A helical minibinder against a DUF1844 domain-containing protein

A histidine sits at the end of one of this target's helices, just before a loop carrying a glutamate. It marks one edge of a site that extends across nonpolar helical surface to an exposed phenylalanine and an aspartate. The target is a DUF1844 domain-containing protein, and the binder is a 90-residue helical miniprotein. All structures and binding effects here are computed, and none has been checked by experiment.

Target sequence: MKPNDDAAMSGEPEQTPERPTPAFGTLLPMRDLAFSMLSLLIETAAGNLHSEAPPRDAAPDLREARCAIDAANALLASVKPILENEATLAIEGMLTQLQIEYVRSLSKTR

Starting binder: GPRTPAQLRRDDRRYDFYAKLPRLHLKHAAGSDSPEYFRGVAAHVRAKLHQLRRRYPQSPRVQREARRFLAELRRIQRRAERRFARAAAA

The two are predicted to dock like this:
Amino acid sequence: MKPNDDAAMSGEPEQTPERPTPAFGTLLPMRDLAFSMLSLLIETAAGNLHSEAPPRDAAPDLREARCAIDAANALLASVKPILENEATLAIEGMLTQLQIEYVRSLSKTR
Amino acid sequence: GPRTPAQLRRDDRRYDFYAKLPRLHLKHAAGSDSPEYFRGVAAHVRAKLHQLRRRYPQSPRVQREARRFLAELRRIQRRAERRFARAAAA
């Protein structure tokens, strides 16, 4: 569709196959970094609350879940100004759901 | 043992939860000017989707939705790569 199809001579294959993971010293915009960090914290919290996942090497730990939720909320509060509203609302909803599940899990530890 | 209907419904909710942030991250990365960054996110999302398919093997809905997401990922990646190629030619 683009007129540049005929000029694809400049489209040499560059970093297509077998590129290693990003090296140290690569700077990410904070919005990109925030997505990555929030994702890891949310997955850590969920992994410690969702015990029906495939077998794990270690038992779920509610202290780890609580710490991950608290850390994610603090990080989100700091990075809200640089995130789109839709992303912020979605992440807030995910964290609220995890908090509810955490409280529910405490009620079952009798 | 086979999953009960209640367990399958829970599997579906778990997939929806775990797939949400990867979808948002990929959508954001598709607009990036960094081919290396986008390709890293795309690879991570692909790996996560394969993991979710393995985690919930008995849910027909998870298998169907993960396959659809993988197909969408391929379309997003082809579009992004054409954009990167156009930018390099300019």

The binder's first helix lies along the site, with Arg14 and Tyr18 at the target's His50, Phe17 and Leu21 against the nonpolar surface, and His25 and His28 at the target's Phe35. Its second helix adds contacts alongside. Each trial alters the working design, meaning the best one so far. Substituted residues always belong to the binder, and the partners they touch belong to the target.

The first trial puts arginine in place of Pro60, a third-helix residue with no steady target contact. The modelled interaction gets stronger, and Arg60 joins the working design. The arginine has no stable partner either, although the binder's Tyr37 gains a hydrogen bond to the backbone of the target's Asp32. Removing a proline may ease the local helix geometry, but any effect appears indirect.

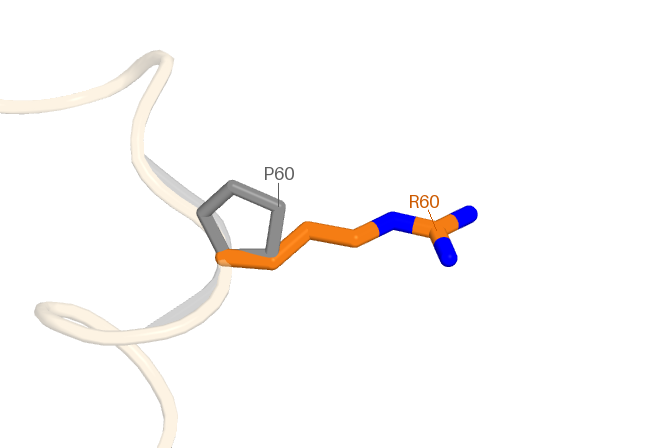
Arginine in place of Pro60, with no target residue near enough to draw; close-ups show old side chains in gray, new ones in orange and target residues in blue. Dashes in these pictures mark polar contacts in a single prediction; the discussion ignores those that don't recur across predictions.

Next comes valine in place of His28, which lies against the target's Arg31 and Phe35 and hydrogen bonds to Asp32. The result is a predicted loss. Valine keeps the packing, but its hydrocarbon side chain offers the aspartate no hydrogen bond, which is the likely cost.

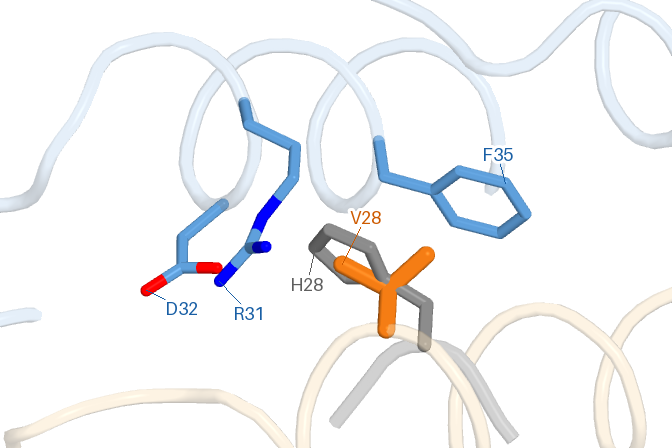
Valine in place of His28, near the target's Arg31, Asp32 and Phe35.

One helical turn back, phenylalanine is tried in place of His25, which rests on the target's Phe35 and Ser36. The modelled interaction weakens. The new ring touches the same residues, while the binder's Leu21 parts from Phe35 and its Arg55 stops packing against Glu52. A compact, polar ring may fit better beside the serine.

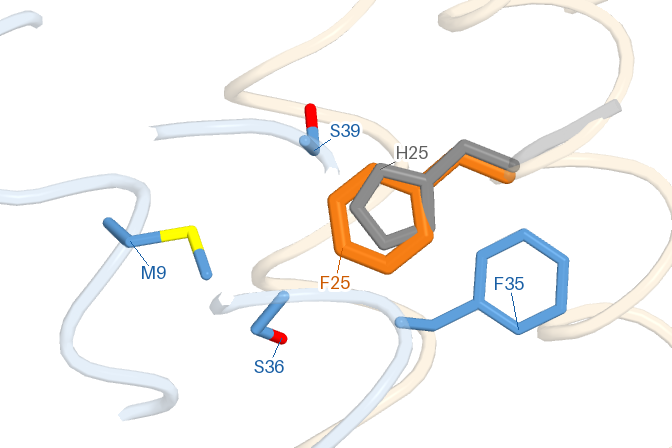
Phenylalanine in place of His25, with the target's Phe35, Ser36 and Ser39.

On the second helix, Arg55 lies along the target's Glu52 and Ala53 and hydrogen bonds to the Glu52 backbone. Histidine in place of Arg55 gives a predicted loss. The hydrogen bond survives but the packing goes, suggesting that arginine's long side chain helps it cover this loop.

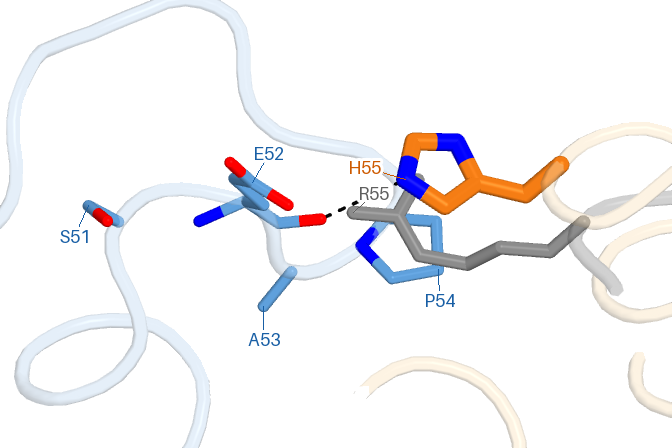
Histidine in place of Arg55, beside the target's loop from Ser51 to Pro54.

The following trial combines histidine in place of Arg14 with arginine in place of His25. Arg14 touches the target's His50 and forms a salt bridge, a pairing of opposite charges, with Glu52; His25 rests on Phe35 and Ser36. Together they weaken the modelled interaction. His14 finds no steady partner, and Arg25 touches Ser39 instead. Both positions give up their contacts, so either could be responsible.

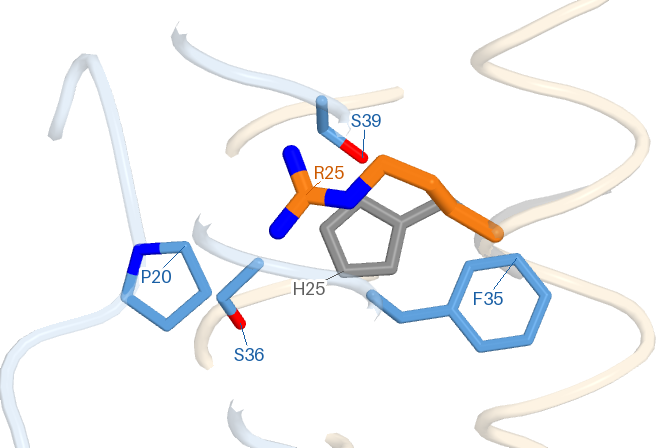
Arginine in place of His25, near the target's Phe35, Ser36 and Ser39.

Another pair is valine in place of Leu24 and tryptophan in place of Tyr37. Leu24, on the first helix, only grazes the target's Phe35, Glu86 and Ala90, while Tyr37 contacts Leu28 and Asp32 and hydrogen bonds to the latter's backbone. A predicted loss follows. Val24 meets Phe35 and Ala87, and Trp37 extends its contacts to Pro20 and Ser36 but drops the hydrogen bond. The extra surface may not make up for that bond.

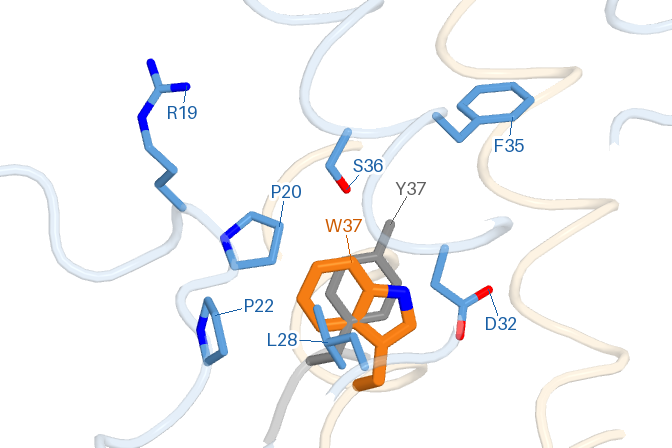
Tryptophan in place of Tyr37, among the target's Pro20, Leu28, Asp32 and Ser36.

Lys48, on the second helix, makes only glancing contact with the target's Glu43 in the working design. With arginine in place of Lys48, the modelled interaction gets weaker. The arginine settles against Pro54, so keeping the charge does not keep the partner, though this hardly explains the loss.

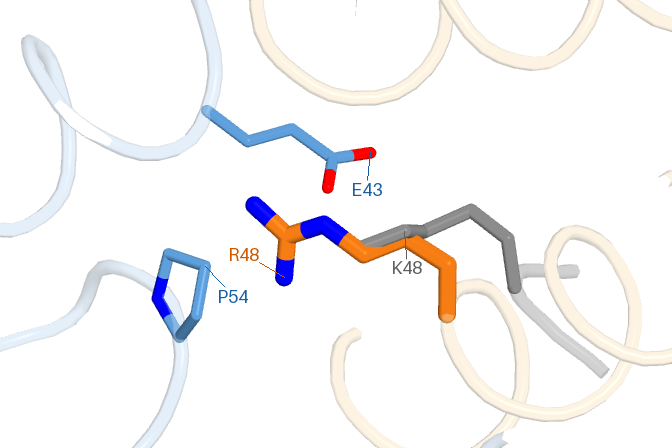
Arginine in place of Lys48, with the target's Glu43 and Pro54.

The reverse exchange puts lysine in place of Arg14, which spans the target's His50 and Glu52. This is a predicted loss as well. Lysine preserves the salt bridge but no longer touches the histidine. In this pose, arginine's flat guanidinium group probably does something that charge alone cannot, by lying against the ring.

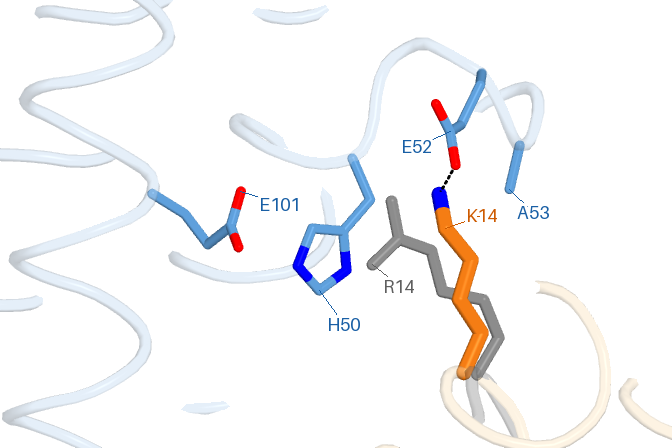
Lysine in place of Arg14, near the target's His50 and Glu52.

Two second-helix substitutions come next: threonine in place of Glu36, which touches the target's Ala23, and aspartate in place of Arg55, which holds the Glu52 loop. The modelled interaction weakens. Neither new residue makes steady contact, and the binder shifts on the target. A short, acidic side chain seems poorly suited to a loop bearing a glutamate, although the threonine may also contribute.

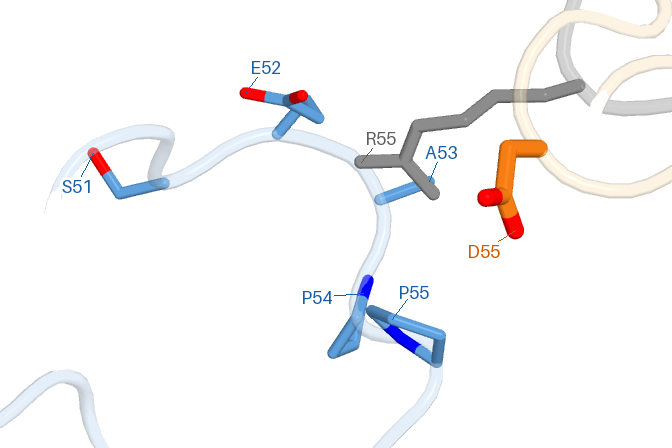
Aspartate in place of Arg55, by the target's Ser51, Glu52, Ala53 and Pro54.

Tyr18 sits against the target's Ala46 and His50 and hydrogen bonds to the histidine. Phenylalanine in place of Tyr18 is combined with isoleucine in place of the loosely engaged Leu24. The predicted loss is large. Phe18 keeps the packing but lacks the hydroxyl for the hydrogen bond, Ile24 meets Phe35 and Ala87, and the pose moves. The missing bond is a plausible cause, but isoleucine's branching close to the helix backbone could matter too.

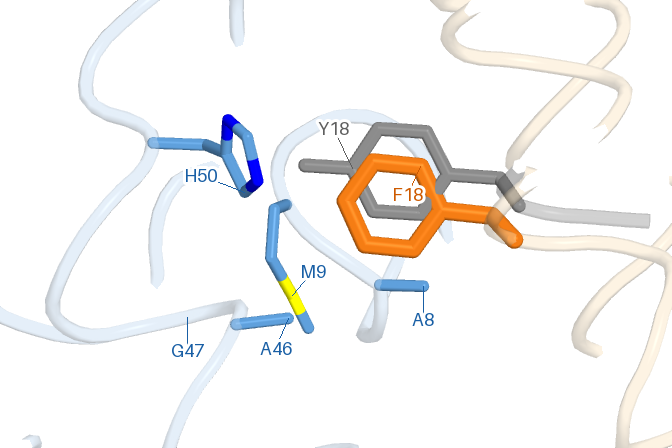
Phenylalanine in place of Tyr18, with the target's Ala46, Gly47 and His50.

The next trial places arginine in place of both His44 and Ala47 on the second helix. His44 just brushes the target's Pro17 and Glu43, and Ala47 has no steady partner. The modelled interaction is essentially unchanged, and the working design stays as it is. Neither arginine engages the target, so the added charge seems to go unused.

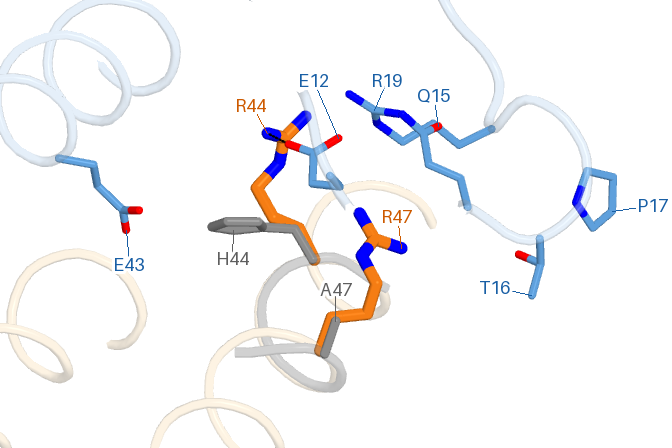
Arginine in place of His44 and Ala47, near the target's Pro17, Arg19 and Glu43.

Asparagine is then tried in place of Arg14, again replacing the link to the target's His50 and Glu52. The modelled interaction gets weaker. Asn14 hydrogen bonds to Glu52, but the pose shifts and the binder's Phe17 also leaves His50. Like lysine and histidine, asparagine appears unable to serve both partners.

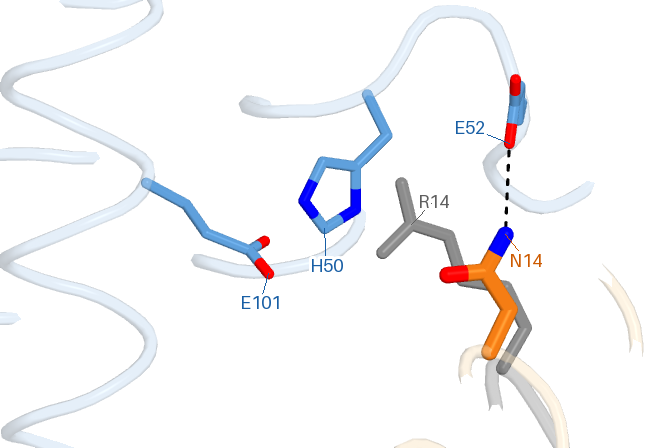
Asparagine in place of Arg14, near the target's His50 and Glu52.

Valine in place of Leu24, with its light contact on the target's Phe35, Glu86 and Ala90, now gets a trial alone. There is no clear predicted gain or loss, and it is not kept. Val24 again meets Phe35 and Ala87. Since valine is tolerated here, Trp37 becomes the likelier cause of the earlier paired loss.

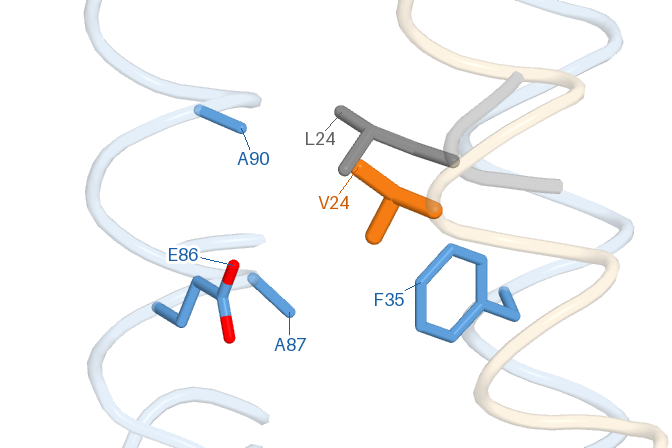
Valine in place of Leu24, with the target's Phe35, Glu86, Ala87 and Ala90.

Glutamine in place of Glu36 alters the residue touching the target's Ala23. The modelled interaction holds about level, so the working design keeps its glutamate. Gln36 has no steady partner, which suggests that this peripheral contact is worth little.

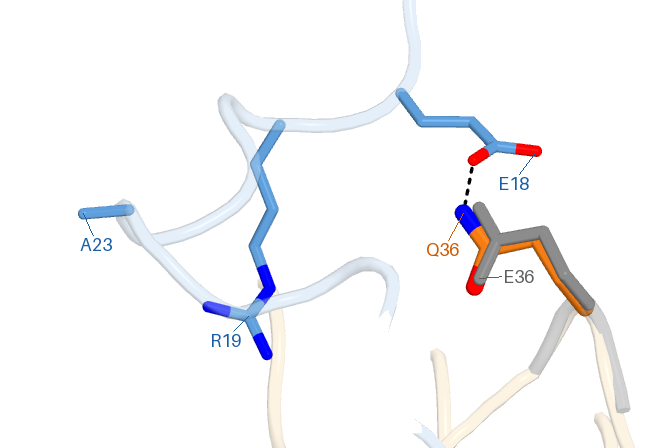
Glutamine in place of Glu36, near the target's Glu18, Arg19 and Ala23.

Leu21 reaches into the middle of the site, among the target's Phe35, Ser39, Ile42, Ile91 and Met94. Valine in place of Leu21 brings a predicted loss. Val21 touches Ser39, Ile42 and Glu43 but loses Phe35, Ile91 and Met94, and the binder shifts. It is probably too short to span the two target helices.

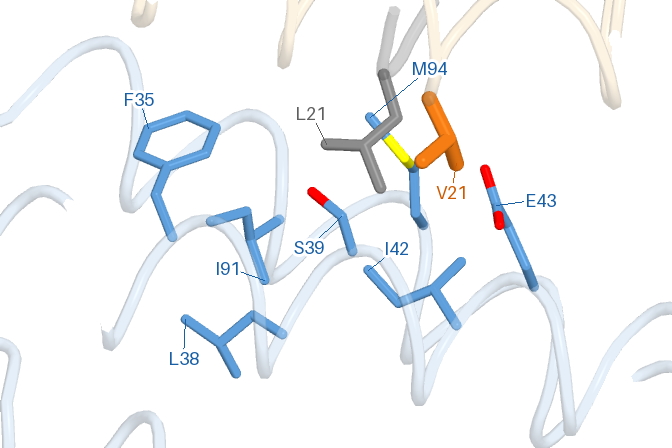
Valine in place of Leu21, amid the target's Phe35, Ser39, Ile42, Glu43, Ile91 and Met94.

Neither Pro22, within the first helix, nor Ala47 has a steady target contact. This trial puts tyrosine in place of Pro22 and glutamine in place of Ala47. The modelled interaction gets much stronger, and both enter the working design. Tyr22 lies against the target's Glu43 and hydrogen bonds to it, while Gln47 finds no partner. The pose also changes: the binder's Arg3 gains a salt bridge to Glu52, and its Arg14 stops packing there. Arg3 nears the target's Arg56 and the binder's Asp11 nears Glu52, both like-charge pairings. Tyrosine plausibly helps by adding a contact and restoring the backbone hydrogen bond that proline cannot donate, but neither substitution is tested alone.

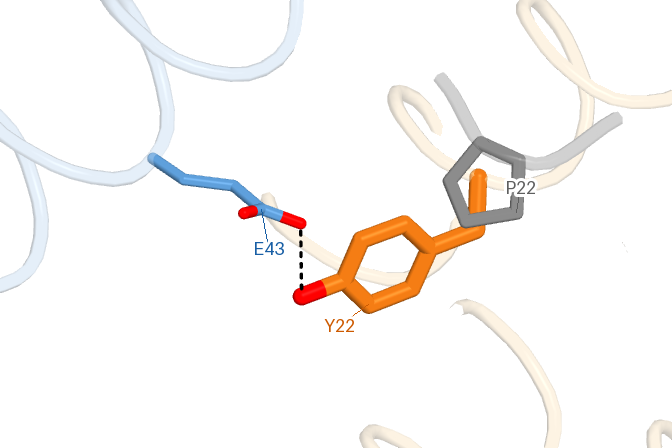
Tyrosine in place of Pro22, beside the target's Glu43.

In the new pose, Arg14 rests on the target's His50, and Phe17 sits among Ile42, Ala46, Met94, Gln97 and Leu98. Lysine in place of Arg14 with tryptophan in place of Phe17 produces a large predicted loss. Lys14 still touches His50, and Trp17 keeps the nonpolar partners and hydrogen bonds to Gln97. However, the salt bridges from the binder's Arg3 to Glu52 and Arg55 to Asp57 disappear. The larger ring may disturb the fit, though its effect cannot be separated from the lysine's.

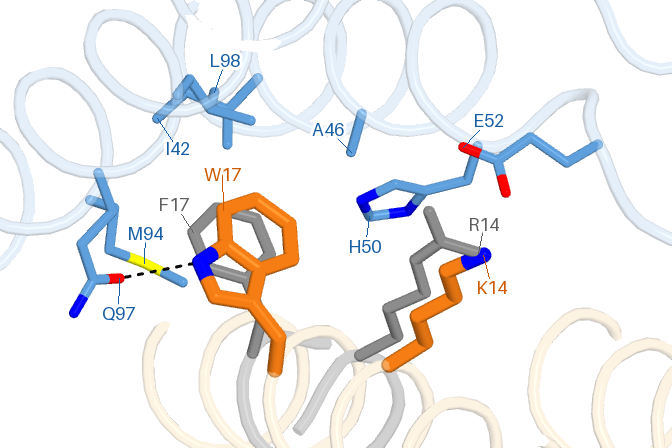
Tryptophan in place of Phe17 and lysine in place of Arg14, with the target's Ile42, Ala46, His50, Met94, Gln97 and Leu98.

At the other end, the binder's loop residue Ser32 hydrogen bonds to the target's Asp32, while Tyr37 covers Leu28 and Asp32 and bonds to Ser36 and the Asp32 backbone. Glutamine in place of Ser32 and lysine in place of Tyr37 leave the modelled interaction far weaker. Gln32 touches the aspartate without a hydrogen bond, and Lys37 keeps only the backbone bond. The distant salt bridge from the binder's Arg3 goes too. Together, the substitutions probably loosen a closely fitted polar network.

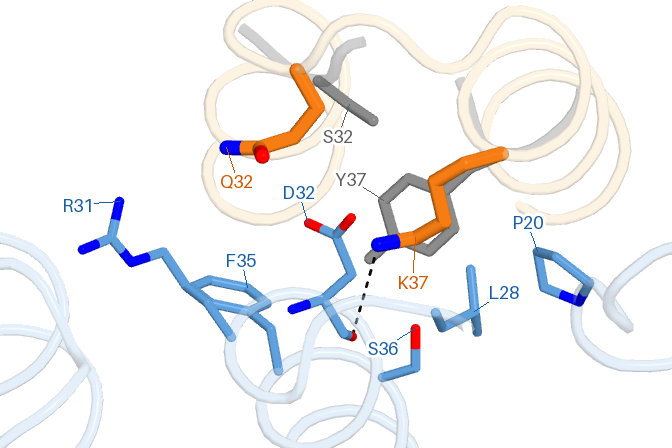
Lysine in place of Tyr37 and glutamine in place of Ser32, around the target's Leu28, Asp32 and Ser36.

Histidine in place of Arg14, which rests on the target's His50, is next paired with tyrosine in place of Ala43, which touches Pro17 from the second helix. The predicted change is negligible, and neither is kept. His14 maintains the His50 contact, while Tyr43 meets Arg19 and Pro20 and hydrogen bonds to Arg19. Position 14 may be more tolerant now that other binder arginines pair with Glu52, or the two effects may cancel.

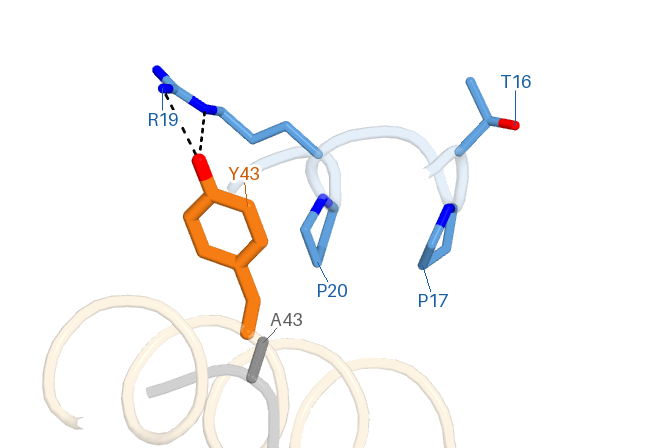
Tyrosine in place of Ala43, near the target's Pro17, Arg19 and Pro20.

The best design overall carries Tyr22, Gln47 and Arg60. It shows a large predicted gain over the start, and its interface is modelled with confidence.

Final binder: GPRTPAQLRRDDRRYDFYAKLYRLHLKHAAGSDSPEYFRGVAAHVRQKLHQLRRRYPQSRRVQREARRFLAELRRIQRRAERRFARAAAA

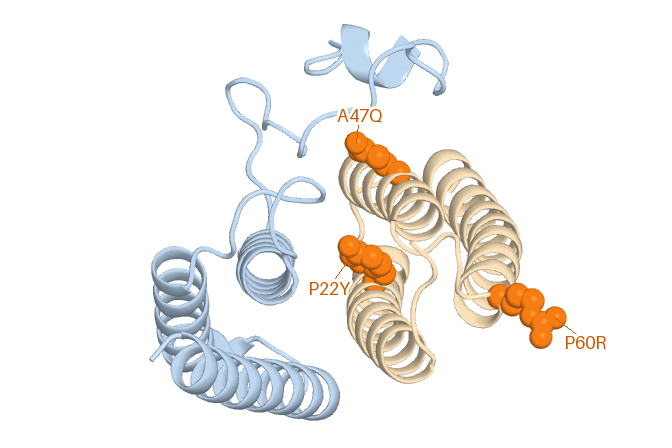
The final complex, with the target in pale blue, the binder in pale orange and side chains that differ from the start as orange spheres.

For this target, the predictions favor a helix with a nonpolar center and well-matched polar edges. Phe17 and Leu21 cover the target's Ile42 and Met94, with a smaller side chain disfavored at position 21 and a larger one suspect at 17. Position 24 accepts leucine or valine. The best design has tyrosines at 18 and 22, hydrogen bonding to the target's His50 and Glu43, and no proline at 22 or 60.

Around the target's Asp32, Phe35 and Ser36, the predictions favor the binder's His25, His28, Ser32 and Tyr37, which together supply rings for packing and polar groups for hydrogen bonds. Near His50 and the loop carrying Glu52 and Asp57, they favor long, basic side chains, with arginine the safest choice at binder positions 14 and 55. The changes to avoid are removing these hydrogen-bonding groups, shortening these arginines and assuming that lysine and arginine are interchangeable. Extra bulk or charge at the periphery brings no predicted gain in these trials.